The starting design was a 112-residue nanobody set against a flavoprotein from Bacillales, possibly a single domain of it. All three CDRs and a little framework met the target, across a site built from strands, loops and helix.

Target sequence: MISKDYKAREISAGELVDFGYKESITGWEQGFNFAKEEGNKWDLNEVSIIPLREDEIMAILSATLVIDGKKLDNVSLFFQTFKKQEKNDWKLIRSYIETGVPKENINKIQFK

Starting nanobody: EVQLVESGGGLVQAGGSLRLSCVASGIRLIRHIVAWYRQPPGNERDWVATIYVNSTVDADSVKGRFTVSRDNAKNTLYLQMNSLEPEDTATYYCWDYSNRIWGQGTLVTVSS

The two are predicted to dock like this:
């Protein structure tokens, strides 16, 4: 569930784009349209889940494209902030997205 | 309005080289999953290669012979085709997964 107040920042090769709820729907459509093609899928991995405050968490996810069993060698990192609603519903309220990250750099993620 | 316009097709002898271009408008190619496909005469469209940000995946039939690249300043996708074979004869298309849009195609004919 995406909040109507959703705000995001995406970095692609140093190019910055800020967008909101309406544009996020287009981004989901790209992911779905890609995965509809035979042999295509997203390789999604949870990197971490970080409590930020009482009603907010950050989920860090990695996503890699797979085409006919072949993975691209870059990763998209999604830093997704979810806010708890009433009745234990969660809405995505904020994202920071880094695309084109070399997959070998994921091994350098460190938490203490 | 999103448009993709291919160019650079022509007649080339087997063993030769050719570079195709796909100029995009209405989108930034760096942010999109974009692919080359080809349609041999009387056949279905076949996937050739996909590029996302800074990584590519190629079909086995063209691996080592075709190279995809992108010029972000010109918002243009390229397909460098080397060691061409008669089986490479086809109309070549670029494809944007987000908008589900094809270009009009450019014909490549490889003679023996």
């Amino acid at each position: 569930m995406i909040s109507k107040d959703y705000k995001a920042r995406e970095i692609s090769a140093g190019e910055l784009v800020d967008f909101g709820y309406k544009e996020s729907i287009t981004g989901w459509e790209q992911g779905f349209n890609f995965a509809k093609e035979e042999g295509n899928k997203w390789d999604l991995n949870e990197v971490s889940i970080i409590p930020l405050r009482e009603d907010e968490i950050m989920a860090i996810l990695s996503a890699t494209l797979v085409i006919d069993g072949k993975k691209l060698d870059n990763v998209s990192l999604f830093f997704q902030t979810f806010k708890k609603q009433e009745k234990n519903d969660w809405k995505l309220i904020r994202s920071y997205i880094e695309t084109g990250v070399p997959k070998e750099n994921i091994n350098k993620i460190q938490f203490k | 309005e999103v448009q993709l316009v291919e160019s650079g097709g022509g007649l080339v002898q087997a063993g030769g080289s050719l570079r195709l271009s796909c100029v995009a408008s209405g989108i930034r190619l760096i942010r999109h999953i974009v692919a080359w496909y080809r349609q041999p005469p009387g056949n279905e469209r076949d996937w050739v290669a996909t590029i996302y940000v800074n990584s590519t995946v190629d079909a086995d039939s063209v691996k080592g012979r075709f190279t995809v690249s992108r010029d972000n300043a010109k918002n243009t996708l390229y397909l460098q085709m080397n060691s061409l074979e008669p089986e490479d004869t086809a109309t070549y298309y670029c494809w944007d997964y987000s908008n589900r849009i094809w270009g009009q195609g450019t014909l490549v004919t490889v003679s023996s």

Numbering runs sequentially along each chain, not by an antibody scheme. In CDR1, Arg28 and Arg31 formed salt bridges with target Glu15 and Glu10, while Ile33 lay against target Phe34, Trp42 and Leu65. CDR2 followed the target's Ile67 to Asn74 stretch, framework Asp60 paired with target Lys70, and CDR3 rested on helical target residues from Gln30 to Glu37.

Every structure and outcome here was computed, so even a believable effect on binding remains an unmeasured prediction. In each round a script made one or two swaps in the nanobody, and the variant was compared with the reference, meaning the best design up to then.

Round 1 made p.Tyr97Asp in CDR3, where the tyrosine had touched target Phe34 and Glu37 and formed a backbone hydrogen bond with Asn33. The variant scored above the starting design and became the reference. Asp97 kept only the Phe34 contact, but binder Tyr52 reached target Trp42, Trp47 reached Lys70, and Ser98 gained a backbone hydrogen bond to Gln30. Removing the ring may have let the nanobody settle differently.

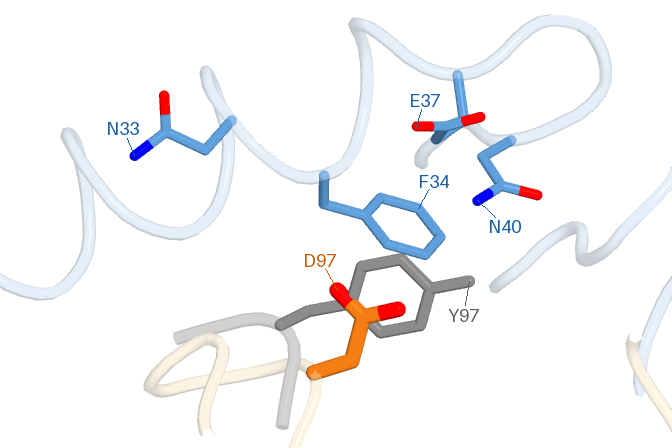
The p.Tyr97Asp swap near target Asn33, Phe34 and Glu37, with the old side chain gray, the new one orange and target residues blue. Each close-up shows one of several predicted models, with close polar atoms joined by dashes; the description keeps to bonds found in a majority of the models.

Round 2 paired p.Arg31Gly with p.Ile33Tyr. Arg31 had bridged to target Glu10 and touched Val17, and Ile33 had sat against Phe34 and Leu65. This design scored far below the reference and could not be placed reliably on the target. The lost charge pair or crowding of the hydrophobic patch could each be responsible.

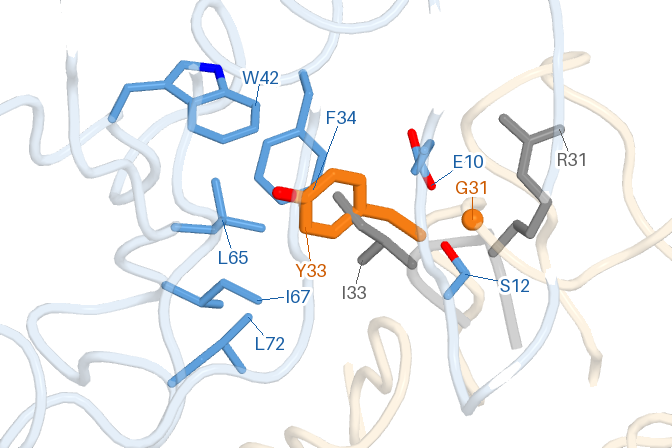
The p.Arg31Gly and p.Ile33Tyr swaps near target Glu10, Phe34, Trp42 and Leu65.

Round 3 introduced p.Thr50Trp and p.Val57Trp in CDR2. Both old residues had touched target Ile67, and the valine also met Lys70 and Leu72. The pair scored far below the reference, with no dependable pose. Two indole rings may have been too much beside one target loop, though neither was tested alone.

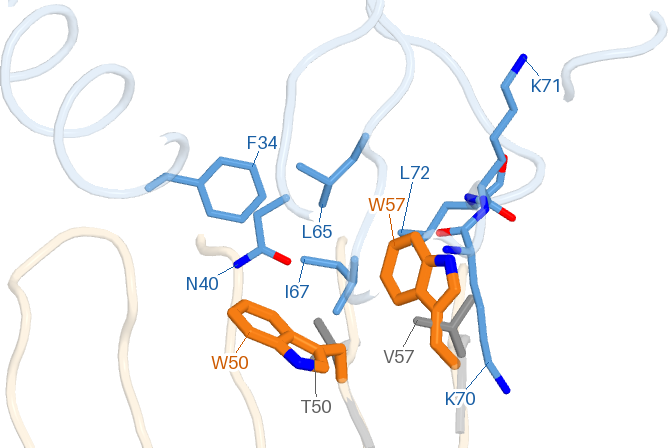
The p.Thr50Trp and p.Val57Trp swaps, laid onto the earlier pose, near target Ile67, Lys70 and Leu72.

Round 4 combined p.Arg31Thr with p.Ser55Ile. The arginine had contacted target Glu10 and Val17, while the serine had nestled against Leu72 and Asn74 and hydrogen-bonded to both the side chain and backbone of Asp73. The result scored far below the reference, and its placement was uncertain. Threonine carries no charge and isoleucine has no hydroxyl, so two polar anchors were probably lost together.

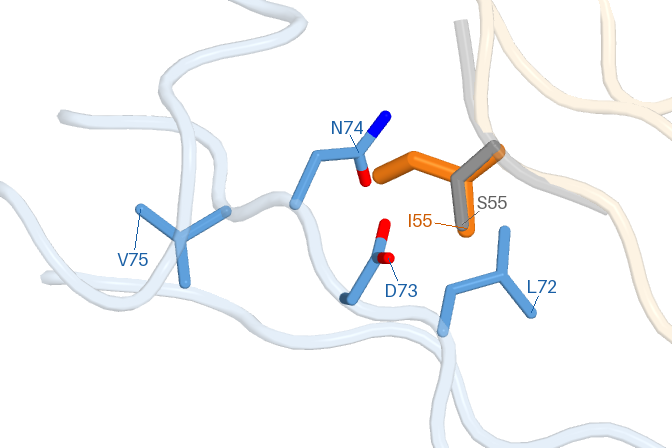
The p.Ser55Ile swap, laid onto the earlier pose, near target Leu72, Asp73 and Asn74.

In round 5, p.Asn54Gln accompanied p.Ser55Phe. Asn54 had hydrogen-bonded to target Asn74 and the Gly100 backbone, next to the bonds from Ser55 to Asp73. The variant scored far below the reference and yielded no trustworthy complex. Hydrogen bonds depend on exact reach, which a longer amide or a bulky ring could have spoiled.

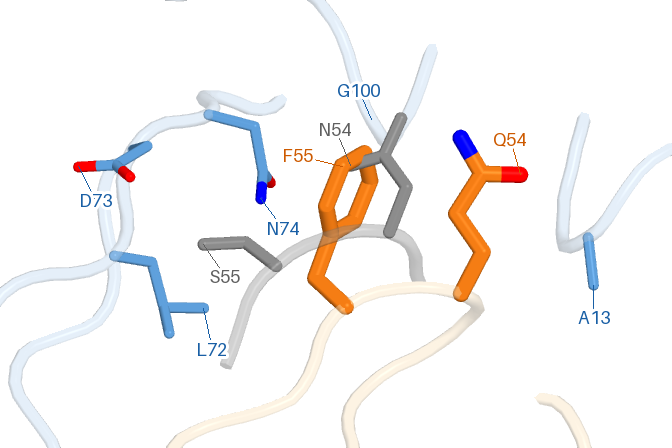
The p.Asn54Gln and p.Ser55Phe swaps near target Asp73, Asn74 and Gly100.

Round 6 tried p.Val53Ala and p.Asp58Gly. Val53 had rested on target Thr99 and Gly100, whereas Asp58 only grazed Lys70. Together they scored far below the reference. Ala53 kept Thr99 alone, and CDR1 contacts shifted, with binder Ile30 leaving target Ala13 and Arg31 trading Val17 for Phe19. Thinner packing or a more flexible CDR2 may have unsettled the fit.

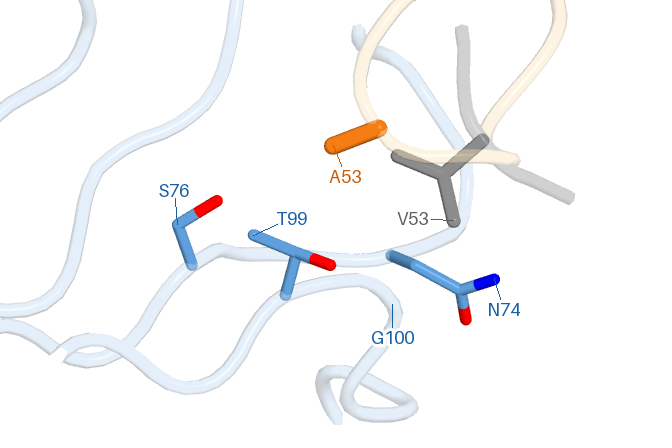
The p.Val53Ala swap near target Thr99 and Gly100.

Round 7 made the single swap p.Val57Tyr, at the valine lying against target Ile67, Lys70 and Leu72. It scored far below the reference, and no reliable pose emerged. This spot probably lacked room for an aromatic ring, which would also fit the tryptophan result in round 3.

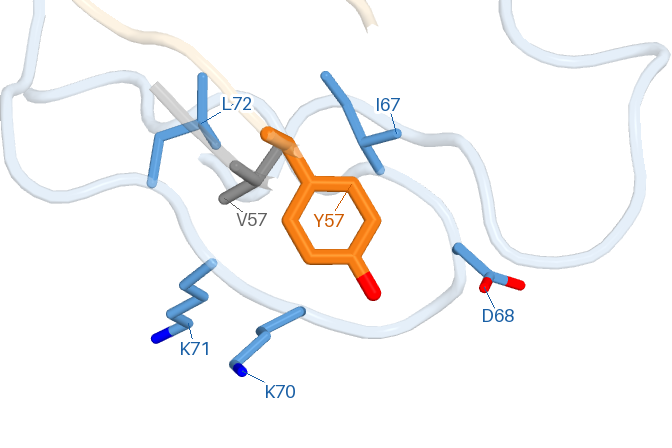
The p.Val57Tyr swap near target Ile67, Lys70 and Leu72.

Round 8 tested p.Tyr52Ile. The tyrosine had contacted target Trp42, Leu65 and Leu72, with a backbone hydrogen bond to Asn74. Isoleucine scored far below the reference and left the docking uncertain. Although hydrophobic, a short branched side chain presumably could not span the patch as the ring had.

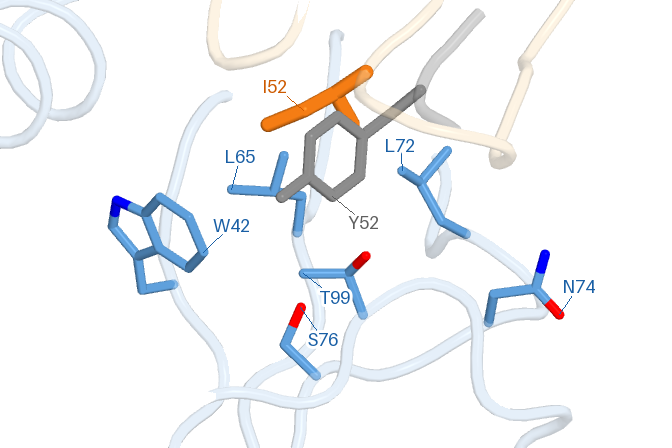
The p.Tyr52Ile swap near target Trp42, Leu65, Leu72 and Asn74.

Round 9 brought together p.Thr50Val and p.Asn99Tyr. Thr50 had touched target Ile67, and Asn99 had hydrogen-bonded to Gln30. The combination scored far below the reference. Val50 still met Ile67, but Tyr99 only brushed Gln30. Binder Ser98 also lost its bond to Gln30, and Tyr52 left target Leu72. Disruption around Gln30 was a plausible cause, though the swaps were not separated.

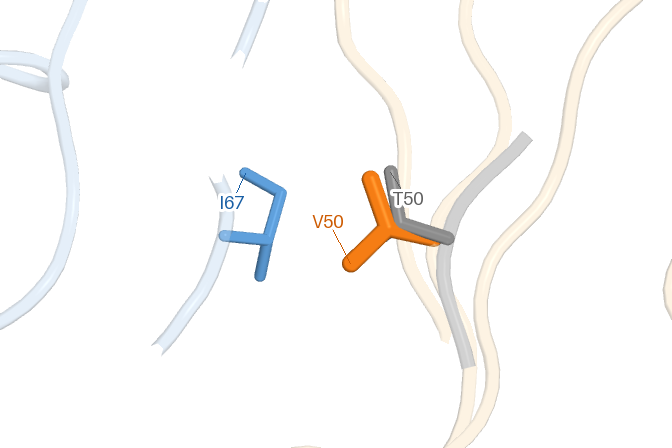
The p.Thr50Val swap beside target Ile67.

In round 10, p.Ser55Lys replaced the serine bonded to target Asp73 and flanked by Leu72 and Asn74. The design scored far below the reference, without a credible pose. Lysine could in principle pair with aspartate, but it was probably too long for a site that the short hydroxyl had fitted.

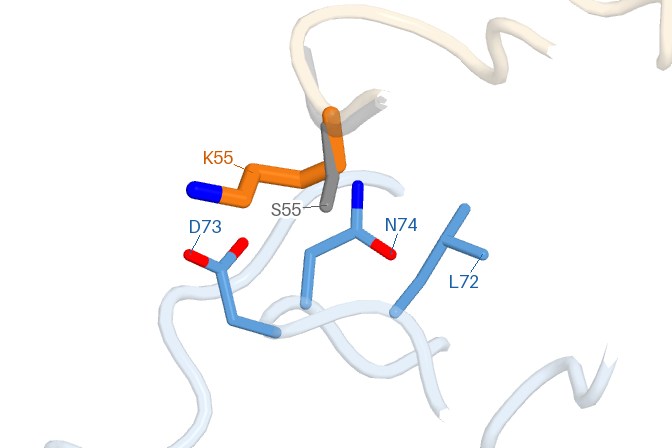
The p.Ser55Lys swap, laid onto the earlier pose, near target Leu72, Asp73 and Asn74.

Round 11 made p.Ile30Glu in CDR1, where isoleucine had lain on target Ser12 and Ala13. This one scored below the reference. Glu30 lost both contacts and sat close to target Glu15, so charge repulsion probably added to the cost of lost packing.

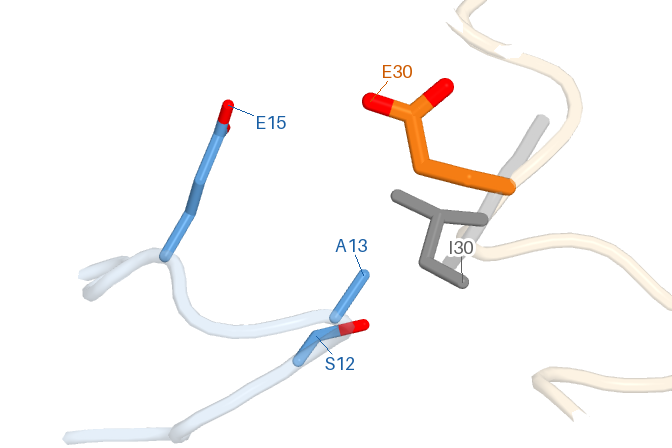
The p.Ile30Glu swap near target Ser12, Ala13 and Glu15.

Round 12 applied p.Arg100Tyr to a CDR3 residue that had leaned on target Asn33. The variant scored below the reference, even though Tyr100 kept that contact and added a hydrogen bond to the Asn33 backbone. The contacts did not explain the drop, although losing a positive charge near target Glu37 may have mattered.

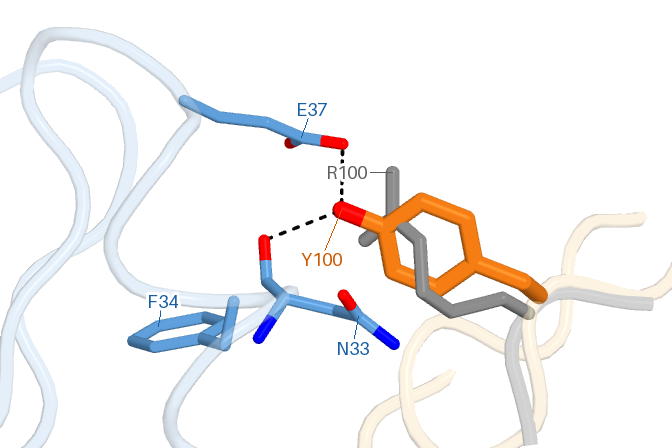
The p.Arg100Tyr swap near target Asn33, Phe34 and Glu37.

Round 13 tried p.Ser98Asn, at a serine linked to target Gln30 by a backbone hydrogen bond. It scored above the reference and was carried forward alongside Asp97. Asn98 retained that bond, added another to Gln30 and packed against it. The longer amide side chain likely reached a partner that serine could not use as fully.

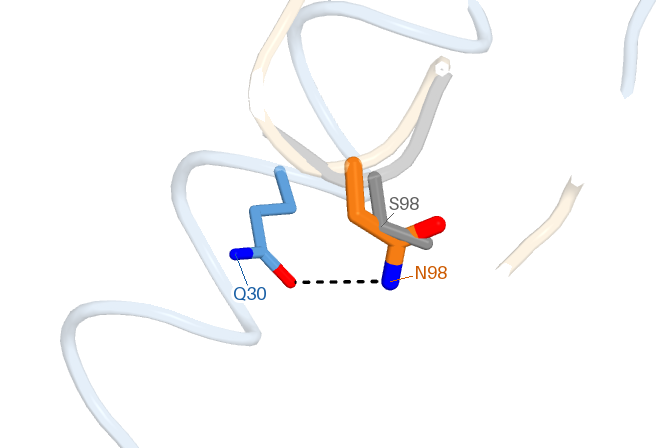
The p.Ser98Asn swap beside target Gln30.

In round 14, p.Thr50Ser trimmed a methyl group from the threonine touching target Ile67. The design scored about level with the reference and was not kept. Ser50 still met Ile67, while binder Tyr52 lost target Leu72. The methyl group apparently contributed little.

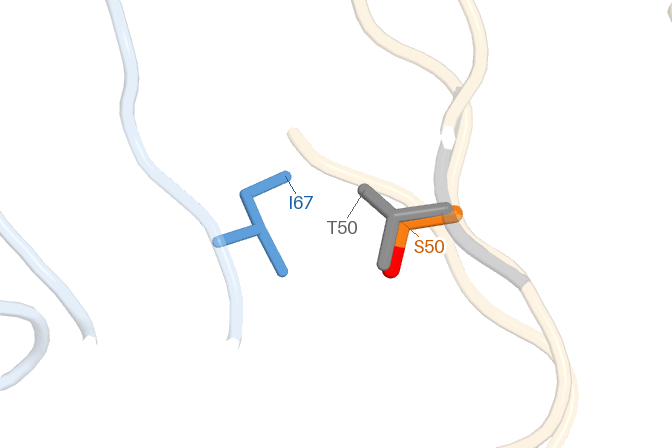
The p.Thr50Ser swap beside target Ile67.

Round 15 joined p.Ile30Ser to p.Asn54Gly. Ile30 had covered target Ser12 and Ala13, and Asn54 had bonded to Asn74 and the Gly100 backbone. The pair scored below the reference. Ser30 made no lasting contact and Gly54 only skimmed Asn74. Also gone were the salt bridge from binder Arg28 to target Glu15 and the backbone bond from Tyr52 to Asn74. Either truncation may have loosened its neighbors.

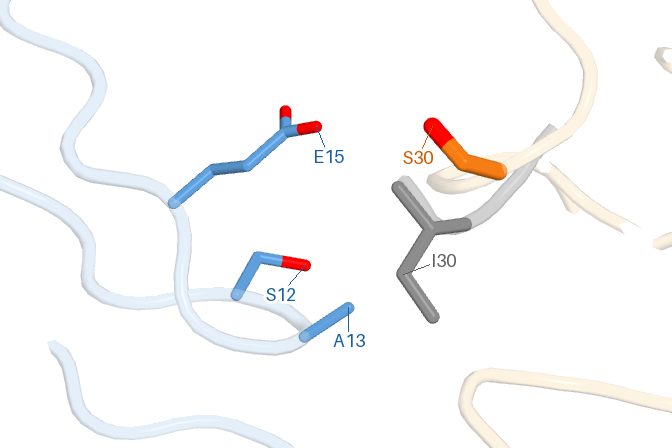
The p.Ile30Ser swap near target Ser12, Ala13 and Glu15.

Round 16 combined p.Tyr52Val and p.Asp97Glu. Tyr52 had spanned target Trp42, Leu65 and Leu72, and Asp97 had touched Phe34. The variant scored below the reference. Val52 lost Trp42 but kept both leucines and the backbone bond to Asn74. Glu97 stayed on Phe34 and came close to target Glu37. Lost ring packing and repulsion were both plausible costs, but why this design fared less badly than the one with Ile52 was unclear.

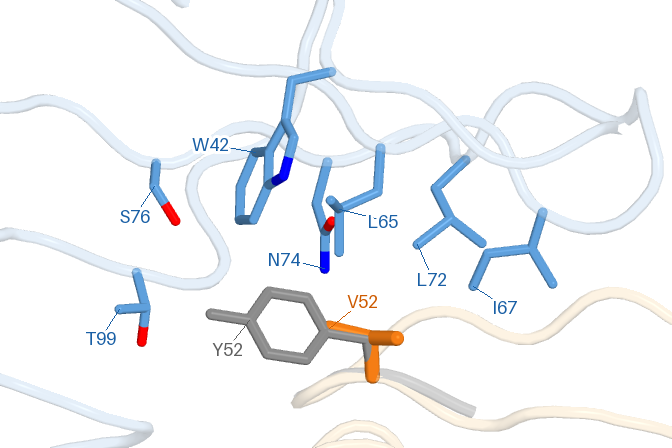
The p.Tyr52Val swap near target Trp42, Leu65, Leu72 and Asn74.

Round 17 put p.Ser55Arg at the serine that hydrogen-bonded to target Asp73. It scored far below the reference and had no convincing placement. As with lysine, a complementary charge apparently could not make up for extra size, a reading also consistent with the isoleucine and phenylalanine variants.

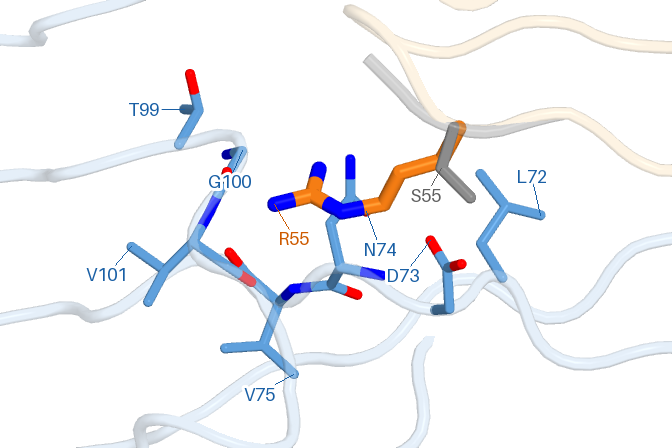
The p.Ser55Arg swap, laid onto the earlier pose, near target Leu72, Asp73 and Asn74.

Round 18 made p.Ile30Val and p.Thr50Tyr. Ile30 had touched target Ser12 and Ala13, and Thr50 had touched Ile67. This design scored above the reference and replaced it. Val30 kept only Ser12, and Tyr50 stayed on Ile67. Binder Ile33 gained target Trp42 and framework Trp47 hydrogen-bonded to Asp68, while Tyr52 left Leu72 and Arg100 lost a salt bridge that the previous reference had made with Glu37. A small repositioning may have helped, but neither swap could be credited alone.

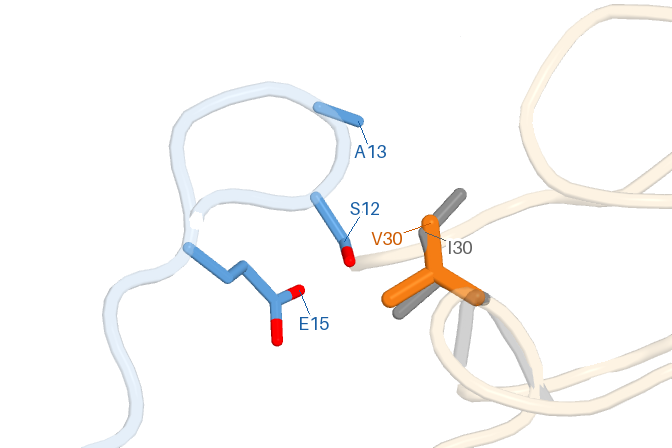
The p.Ile30Val swap near target Ser12, Ala13 and Glu15.

Round 19 tested p.Tyr50Leu with p.Asn99Pro. Tyr50 had lain against target Ile67, and Asn99 by then only grazed Gln30. The result scored far below the reference. Leu50 touched both Ile67 and Phe34, and Pro99 remained marginal. Binder Trp47 lost its bond to target Asp68 and its contact with Lys70, while Ser55 lost its bond to the Asp73 backbone. New bonds from Ser55 to target Asn74 and from Asp58 to Lys70 did not compensate. Removing the ring or constraining CDR3 with proline could have shifted the fit.

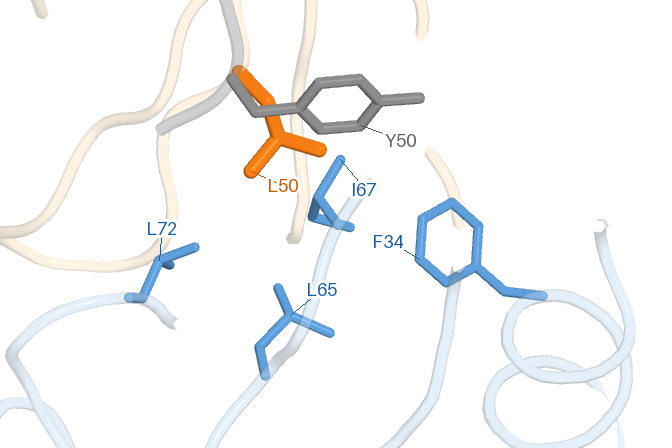
The p.Tyr50Leu swap near target Phe34, Leu65 and Ile67.

The best design overall came from round 18 and carried p.Ile30Val, p.Thr50Tyr, p.Tyr97Asp and p.Ser98Asn. It scored far above the starting design, and its interface was predicted with confidence.

Final nanobody: EVQLVESGGGLVQAGGSLRLSCVASGIRLVRHIVAWYRQPPGNERDWVAYIYVNSTVDADSVKGRFTVSRDNAKNTLYLQMNSLEPEDTATYYCWDDNNRIWGQGTLVTVSS

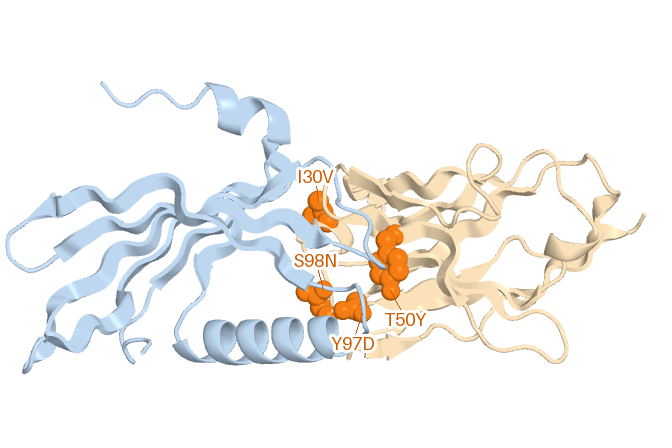
The whole final complex, with the target pale blue, the binder pale orange and side chains that differ from the start as orange spheres.

Overall, the predictions favored a closely fitted CDR2. The clearest preferences were small, polar Ser55 against target Asp73, compact Val57 against Ile67 and Leu72, and aromatic Tyr52 over Trp42 and Leu65. The best design also kept Asn54 bonded to target Asn74 and Gly100, Val53 on Gly100, Ile33 in the hydrophobic patch, and Arg31 paired with Glu10, though these were changed only in pairs. Its salt bridges from Arg28 to target Glu15 and from Asp60 to Lys70 were never tested by a swap.

In CDR3, the predictions favored aspartate over tyrosine at 97, an amide at 98 facing target Gln30, and arginine over tyrosine at 100. Binder position 30 seemed to suit a modest hydrophobic residue, while position 50 accepted serine and, together with Val30, tyrosine. The changes to avoid were larger side chains at 55, rings at 57, branched aliphatic residues at 52, and an acid at 30 beside target Glu15. On evidence from paired swaps only, glutamate at 97 and replacements for Asn99 also looked unfavorable.